Tuning a minibinder against a Verticillium But2 domain protein

The target is a Verticillium protein annotated as containing the C-terminal domain of ubiquitin 3 binding protein But2, and the sequence used here may be just one domain of it. The site is made of loops, with acidic side chains, exposed backbone and a few hydrophobic residues. The binder is a helical miniprotein of 66 residues.

Target: MKWTSAIPLALLSALSTASPLPQEEPDSYDTPSDLTIYNLKIDAPSVPDLHNKLLSKSTDQVGLFPNAPALEFYLTTRPQEATTLATYPIGIVHEALVLTGTNSLYDLKTTQPDLVEVTPGTTFSVNEFTLDEPSGQVSWRGAKDSAWVAFPSSADPEGFEIKWKNPDAITIQNFFPVRIVYQKVEQ

Starting binder: QRFLERPENREMMNKFRRLFREMKAAGVSLADRRRLVRDLDNARSKEELQEIYEEFRRILEEARAQ

Folding the sequences together gives this model.
């Protein structure tokens, strides 16, 4: 991105979305007191049973699971310049949020990227999330007409699984379109 | 909960976190990196943790020598 500095400052201000800065990956489990920790929350005012609920996980699937603690994460960079959503507490092996799938309908999961062999033809994306500071919204890639969806979980009758749906995905199950926001955990 | 995750083992946890990063950077195989994690999940004593650390330290040093 060496040449983006040619963009006029006023245009950058008009087009830029403020984002929280990623932090250096901590070297130890004794997290510095200034590491900012976040939750993910559903923004779905028209679906009161889902609205304002904090996301958690079941095994590696991110969703709403009543018996699981809320998912916590921090922002960091990998050797590339893109933001990664790393899970908290910090483990021996780096663990991050991933969108993965094959059919324009992608599961939001946790993964340890350093331990995974990705099947050819499978999307496996850990670093293409956008966090918009004014709105708090989380999105993935700039795809038009794509959205987060909550599917009833087959594994937990009171649970939901979060997926990213592109317009061409074919589904025969009911789902709820939702927004996902991030918010700081008070420390 | 893993034995390693108990608070009295925090210094060892930090050592293993660094060891894993060094193993990845040195090109230690995926199989050996997965085995480290599996062995740590199964460890039940400080003696077992030390034995695991020493084994994988040797693996790291061998990879660096190549």
């Amino acid at each position: 991105m060496k040449w983006t500095s040619a963009i006029p400052l006023a245009l950058l201000s008009a087009l830029s979305t403020a984002s929280p800065l990623p932090q250096e990956e901590p070297d130890s489990y004794d997290t510095p007191s200034d590491l900012t920790i976040y939750n993910l929350k559903i923004d779905a005012p028209s679906v009161p049973d889902l609205h304002n609920k904090l996301l958690s996980k079941s095994t590696d699937q991110v969703g709403l699971f009543p018996n699981a603690p809320a998912l916590e994460f921090y922002l960091t960079t990998r050797p590339q310049e893109a933001t990664t959503l790393a899970t908290y507490p910090i483990g021996i092996v780096h663990e991050a949020l991933v969108l993965t799938g094959t059919n324009s309908l992608y599961d939001l999961k946790t993964t340890q990227p350093d331990l995974v062999e990705v099947t050819p033809g499978t999307t496996f994306s850990v670093n293409e999330f956008t966090l918009d500071e004014p709105s708090g919204q989380v999105s993935w890639r700039g795809a038009k007409d794509s959205a987060w969806v909550a599917f009833p979980s087959s594994a937990d009758p009171e649970g939901f699984e979060i997926k990213w749906k592109n317009p061409d995905a074919i589904t025969i199950q009911n789902f709820f379109p939702v927004r996902i926001v991030y918010q700081k955990v008070e420390q | 909960q893993r034995f390693l995750e108990r608070p009295e083992n925090r210094e060892m946890m930090n050592k293993f976190r660094r060891l894993f990063r060094e193993m990845k950077a040195a090109g230690v195989s995926l199989a050996d990196r997965r085995r480290l994690v599996r062995d740590l999940d199964n460890a039940r004593s400080k003696e077992e943790l030390q034995e695991i650390y020493e084994e994988f330290r040797r693996i790291l040093e061998e990879a660096r020598a190549q």

Every structure and every change in binding here is a computer prediction, not a measurement.

At the start, the binder's first helix meets the target's acidic loop from E25 to D30, a hydrophobic stretch from I90 to V93, and D114 and L115. The second helix reaches target I92, D114, L115 and E117. Each mutant is made from the best design so far and compared with it. Swap positions always refer to the binder.

Q: What happens with L to M at position 4 and R to D at position 34? L4, in a loop, rests against target I92. R34, on the second helix, touches target L115 and hydrogen-bonds to its backbone.

A: The pair is expected to hurt badly, and no reliable bound arrangement emerges. An aspartate near target D114 and E117 may be repelled, though neither swap is tested alone.

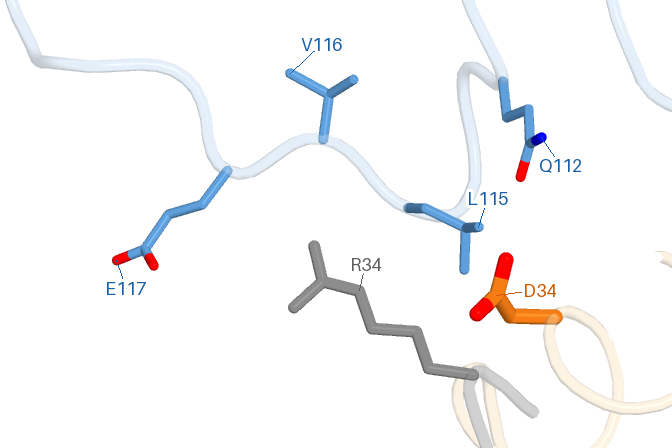
R to D at position 34 near target L115, V116 and E117, with the old side chain gray, the new one orange and the target blue. Here and below, any dashes link polar atoms that lie close in one sampled model; the description keeps to bonds found in a majority of the models.

Q: How about R to I at position 2, N to Y at position 14 and R to H at position 17? Loop residue R2 grazes target I92. On the first helix, N14 touches target S28 and hydrogen-bonds to the Y29 backbone. Binder R17 forms a salt bridge with target E25, bonds to the P26 and G91 backbones, and lies against Y29, I90 and I92.

A: This mutant underperforms in silico. Y14 touches target D30, while H17 bonds to the target's G91 and I92 backbones. The salt bridge to E25 disappears, as does the one from binder R21 to target D27, suggesting a poorer hold on the acidic loop.

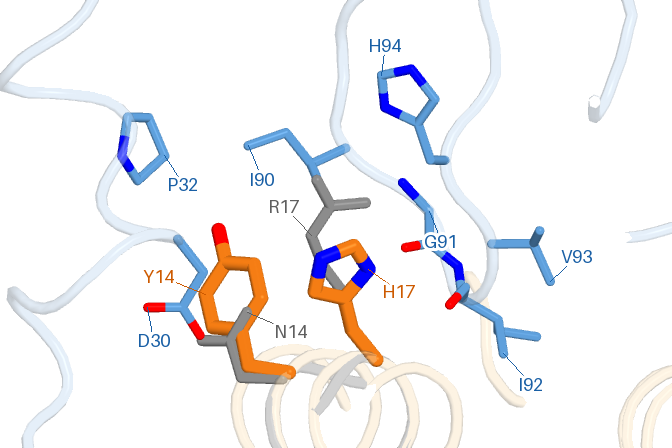
R to H at position 17 and N to Y at position 14 near target D30, G91 and I92, with the old binder laid onto the new pose.

Q: What about R to G at position 17 with R to H at position 34? R17 spans the target's acidic and hydrophobic loops, and R34 bonds to the backbone of target L115.

A: It underperforms in silico by a wide margin and cannot be placed confidently on the target. Glycine has no side chain to span the loops, a plausible cause, although the histidine may contribute.

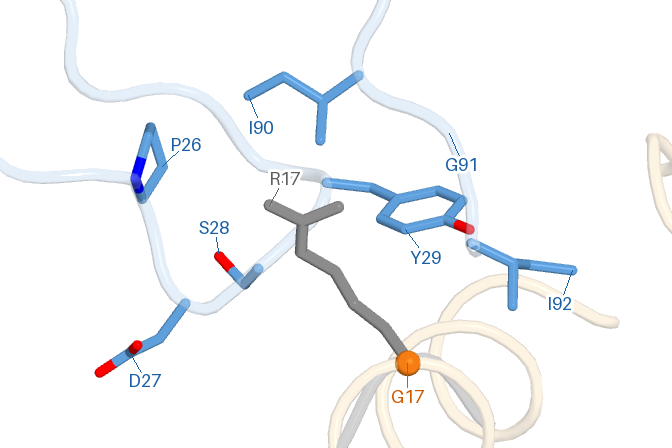
R to G at position 17, laid onto the earlier design's pose, near target P26, Y29, G91 and I92.

Q: What does L to F at position 36 do? This leucine on the second helix has no lasting contact with the target.

A: The swap is expected to help, and it is carried forward. F36 only brushes target I92, but binder F16 now settles against that residue. The larger ring may adjust how the helices pack around it.

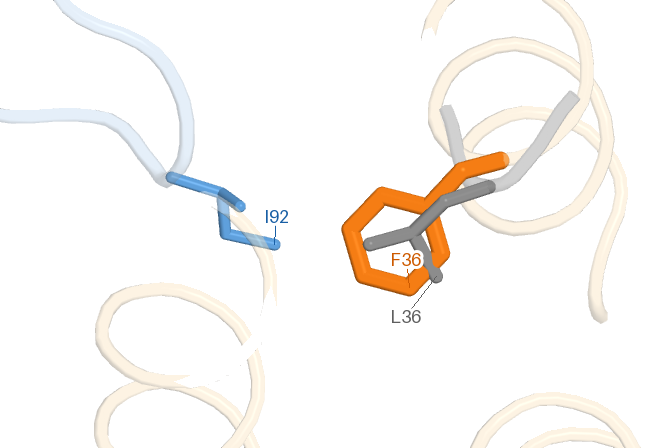
L to F at position 36, with target I92.

Q: And R to N at position 17? Here the arginine pairs with target E25, bonds to the P26 and G91 backbones and touches I92.

A: On its own, this swap is expected to hurt greatly, leaving no trustworthy pose. Asparagine can donate hydrogen bonds, but it is uncharged and probably too short to link the loops.

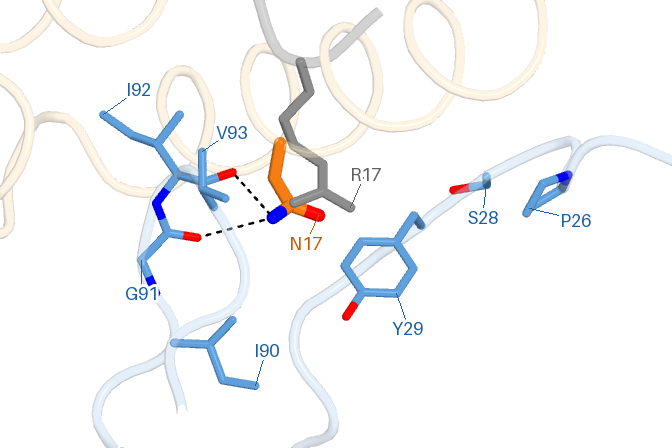
R to N at position 17, with target P26, G91 and I92.

Q: What comes of M to Y at position 13, A to P at position 31 and K to R at position 46? M13, on the first helix, sits against target Y29 and I92. A31 and K46, on the second and third helices, make no consistent target contact.

A: The mutant outperforms the best design so far in silico, and all three swaps stay. Y13 keeps the methionine's contacts, adds target G91 and hydrogen-bonds to the I90 and I92 backbones. P31 and R46 still do not engage the target. Tyrosine's ring and hydroxyl offer a likely explanation, but its contribution is not isolated.

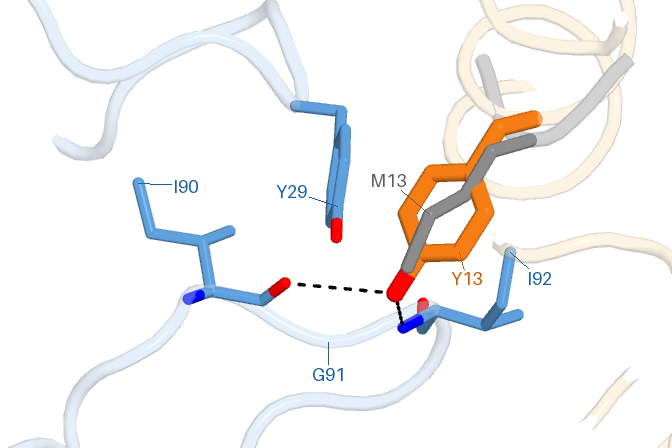
M to Y at position 13, with target Y29, I90, G91 and I92.

Q: How does F to M at position 20 fare? This ring on the first helix lies against target V93, D114 and L115.

A: It underperforms heavily in silico. M20 keeps only target V93, and new contacts from binder L30 to target E117 and binder L40 to target I92 do not compensate. A slim, flexible chain apparently cannot cover the patch as the ring does.

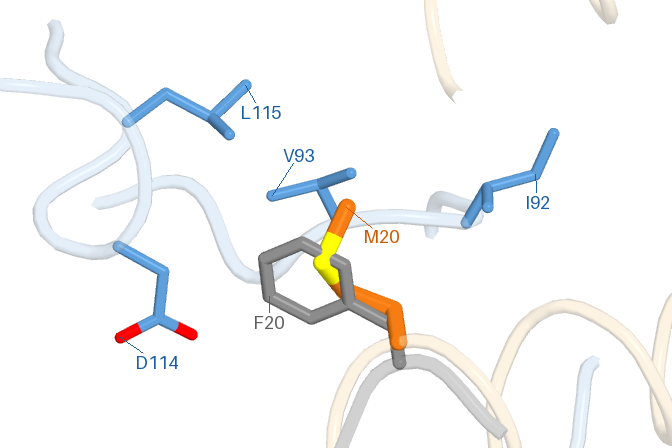
F to M at position 20, with target V93, D114 and L115.

Q: What if R to Y at position 10 accompanies F to R at position 20? R10, on the first helix, makes a salt bridge with target D30, while F20 covers target V93, D114 and L115.

A: Together they are expected to hurt severely, and the binder's placement becomes uncertain. Losing a charge pair and putting a charge against hydrophobic side chains could both matter.

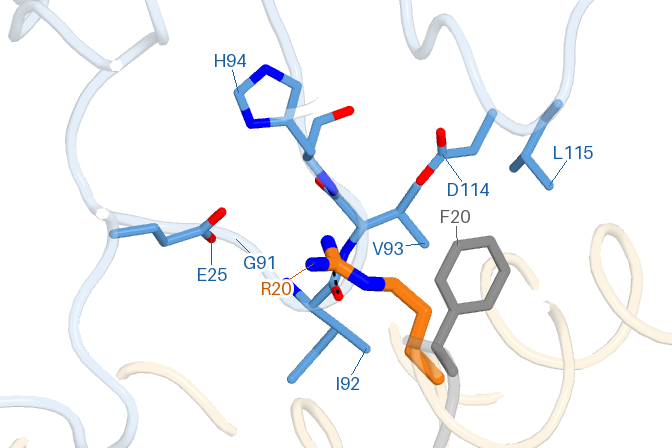
F to R at position 20, with target V93, D114 and L115.

Q: What follows from R to L at position 33? From the second helix, R33 hydrogen-bonds to the backbone of target D114.

A: The result is about even in silico, and the swap is not kept. L33 loses the bond and only skims target D114 and L115, so that bond seems to add little.

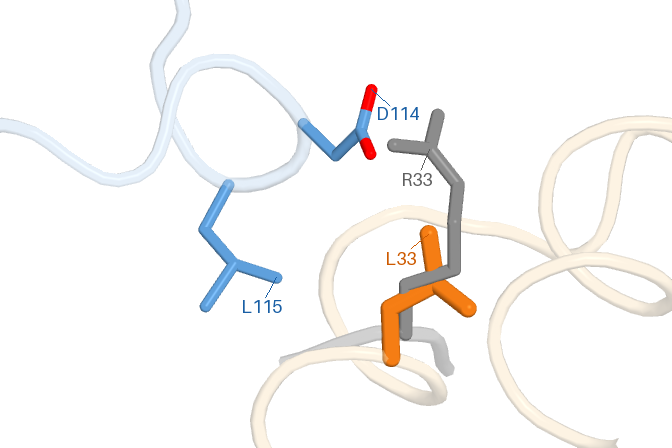
R to L at position 33, with target D114 and L115.

Q: How about N to H at position 14 with F to M at position 36? N14 touches target S28 and Y29 and bonds to the Y29 backbone. F36 lightly meets target I92.

A: In silico, this mutant underperforms by a long way. Neither new residue holds a target contact. Binder R10 also stops packing against target D30, R17 leaves target I90, and R21 loses its salt bridge to target D27. The first helix may have shifted, through either swap or both.

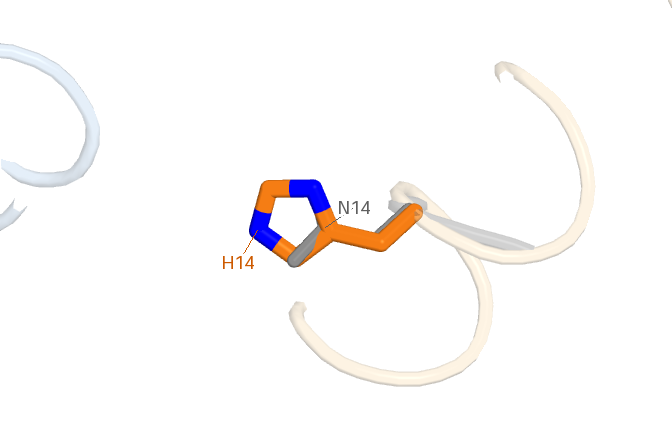
N to H at position 14, with the old binder laid onto the new pose and no target residue close enough to draw.

Q: What about N to R at position 14 alone, replacing the asparagine that meets target S28 and Y29?

A: This is expected to hurt. R14 gains a salt bridge with target D30 but gives up the backbone bond to Y29. All the replacements tried here are larger and lose that bond, suggesting that asparagine's close fit is worth more than added charge.

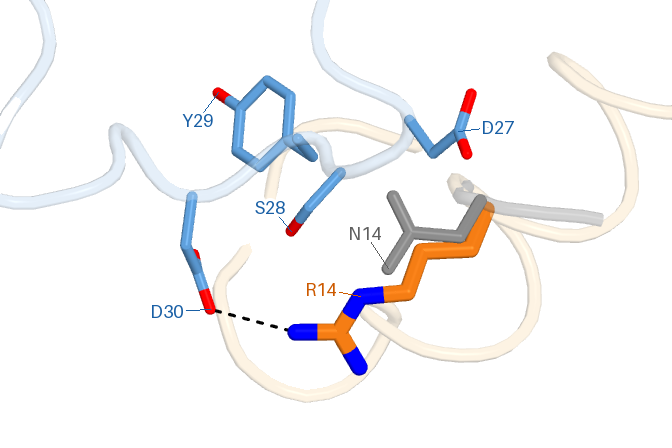
N to R at position 14, with target S28, Y29 and D30.

Q: What happens with R to Y at positions 10 and 17, plus Q to E at position 50? R10 pairs with target D30. R17 pairs with target E25 and bonds to the P26, S28 and G91 backbones. Q50, on the third helix, has no regular target contact.

A: The combination is expected to hurt a great deal. Y17 lies against both loops and keeps the bond to target P26, but Y10 and E50 make no lasting contact, and binder Y13 loses its bond to target I90. The missing salt bridges to E25 and D30 are a likely cost.

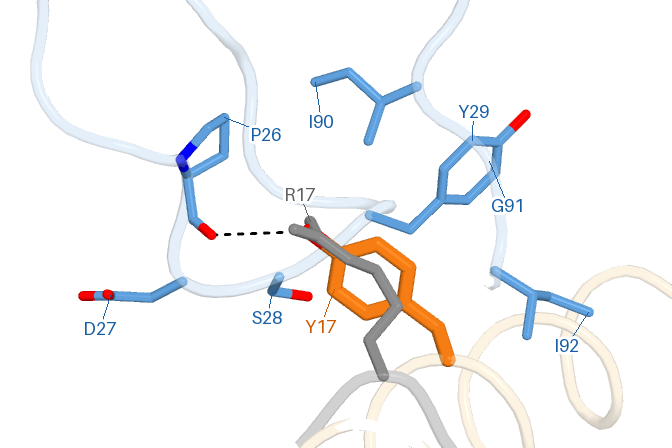
R to Y at position 17, with target P26, Y29, I90 and G91.

Q: And E to I at position 5, R to W at position 17 and V to L at position 37? Loop residue E5 grazes target Y29, R17 links the target loops, and V37, on the second helix, touches target L115.

A: This mutant underperforms drastically in silico, with no dependable pose. Given the other results at position 17, the bulky, neutral tryptophan is the leading suspect, though the other swaps may share the blame.

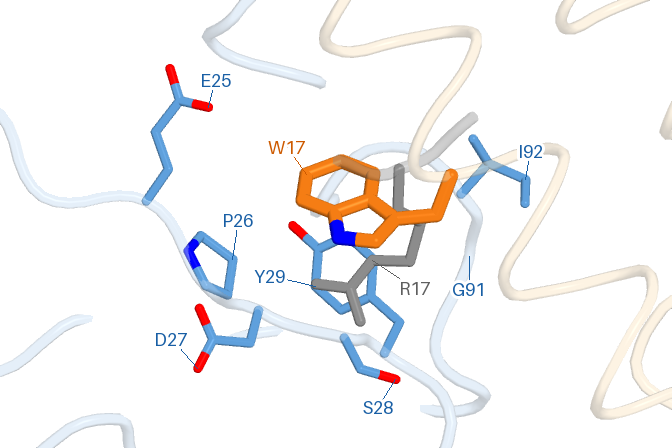
R to W at position 17, with target E25, P26, G91 and I92.

Q: What comes of L to W at position 4, R to Y at position 10 and Q to A at position 66? L4 touches target I92, R10 pairs with target D30, and Q66, at the chain's end, has no stable target contact.

A: These swaps are expected to hurt substantially. W4 still meets target I92 and A66 stays unengaged, while Y10 trades the salt bridge for contact with target Y29. That lost charge pair may be responsible, but the extra bulk at position 4 cannot be ruled out.

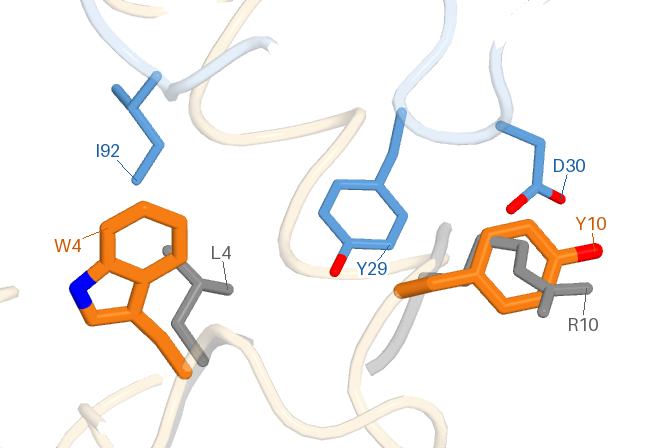
R to Y at position 10 and L to W at position 4, with target Y29, D30 and I92.

Q: What does F to Y at position 16 do? This ring on the first helix rests on target I92.

A: It underperforms sharply in silico. Y16 only grazes target I92, and binder R17 loses contact with target I90, although binder L40 now reaches I92. The added hydroxyl may be hard to accommodate in hydrophobic surroundings.

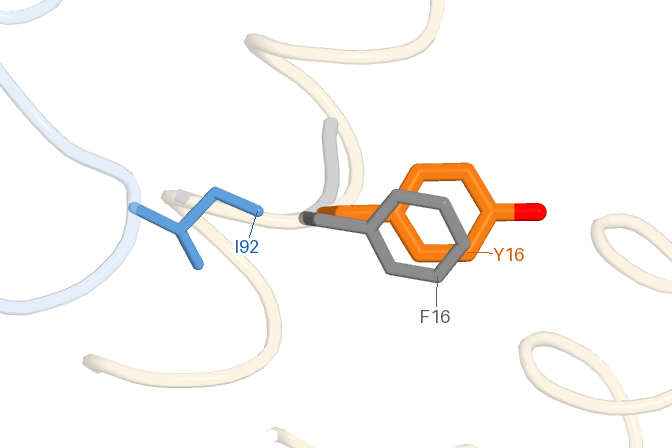
F to Y at position 16, with target I92.

Q: How about E to D at position 5 with F to L at position 16? E5 makes glancing contact with target Y29, and F16 sits against target I92.

A: The pair outperforms the best design so far in silico and is kept. D5 has no persistent contact, L16 just brushes target I92, and binder R34 stops packing against target L115. These contacts do not explain the gain. Leucine may fit the binder's own packing without tyrosine's polar group, but neither swap is tested alone.

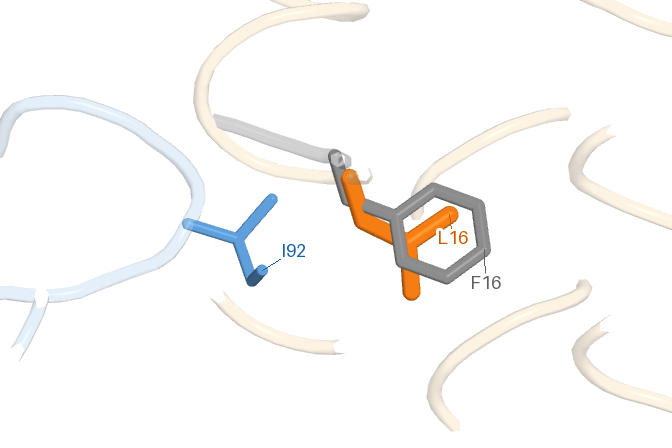
F to L at position 16, with target I92.

Q: What happens with R to W at position 10, where the arginine lies against target D30 and forms a salt bridge with it?

A: The swap is expected to hurt badly. W10 still touches target D30 but cannot pair with its charge, and a new salt bridge from binder R21 to target E25 does not make up for it. As with the tyrosine mutants, this points to a need for positive charge here.

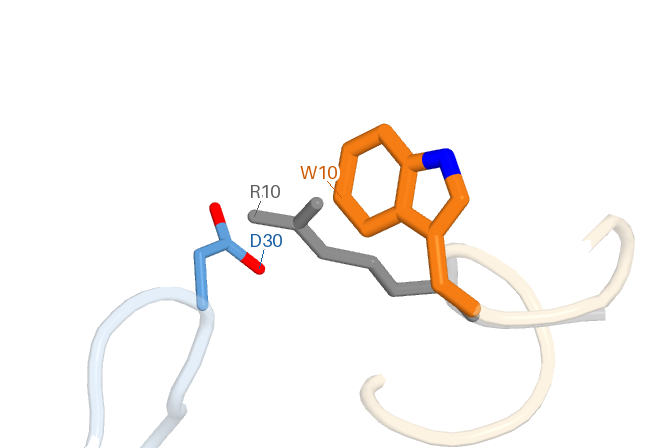
R to W at position 10, with target D30.

The best design overall carries E to D at position 5, M to Y at 13, F to L at 16, A to P at 31, L to F at 36 and K to R at 46. It far outperforms the starting binder in silico, and its interface is predicted with confidence.

Final binder: QRFLDRPENREMYNKLRRLFREMKAAGVSLPDRRRFVRDLDNARSREELQEIYEEFRRILEEARAQ

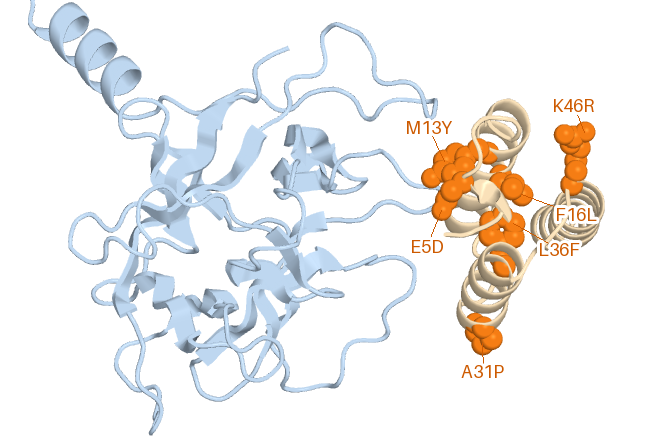
The whole final complex, with the target pale blue, the binder pale orange and the side chains that differ from the start as orange spheres.

The predictions favor an interface carried by the binder's first helix. They favor arginine at position 17 to pair with target E25 and link the backbones of both loops, arginine at 10 for target D30, and a compact asparagine at 14 for the backbone of target Y29. Phenylalanine at 20 suits the target's V93 and L115 patch. Tyrosine at 13 combines packing with backbone bonds around target I92, though it arrives alongside other swaps.

Around that core, the favored side chains are nonpolar: phenylalanine at 36, and leucine or phenylalanine at 16. Position 33 tolerates leucine. Binder R21 and K24 pair with target D27 and D114 but are never swapped, and R34 is never swapped alone. The predictions argue against trading the arginines at 10 and 17 for neutral residues, enlarging position 14, removing the ring at 20 or adding a hydroxyl at 16.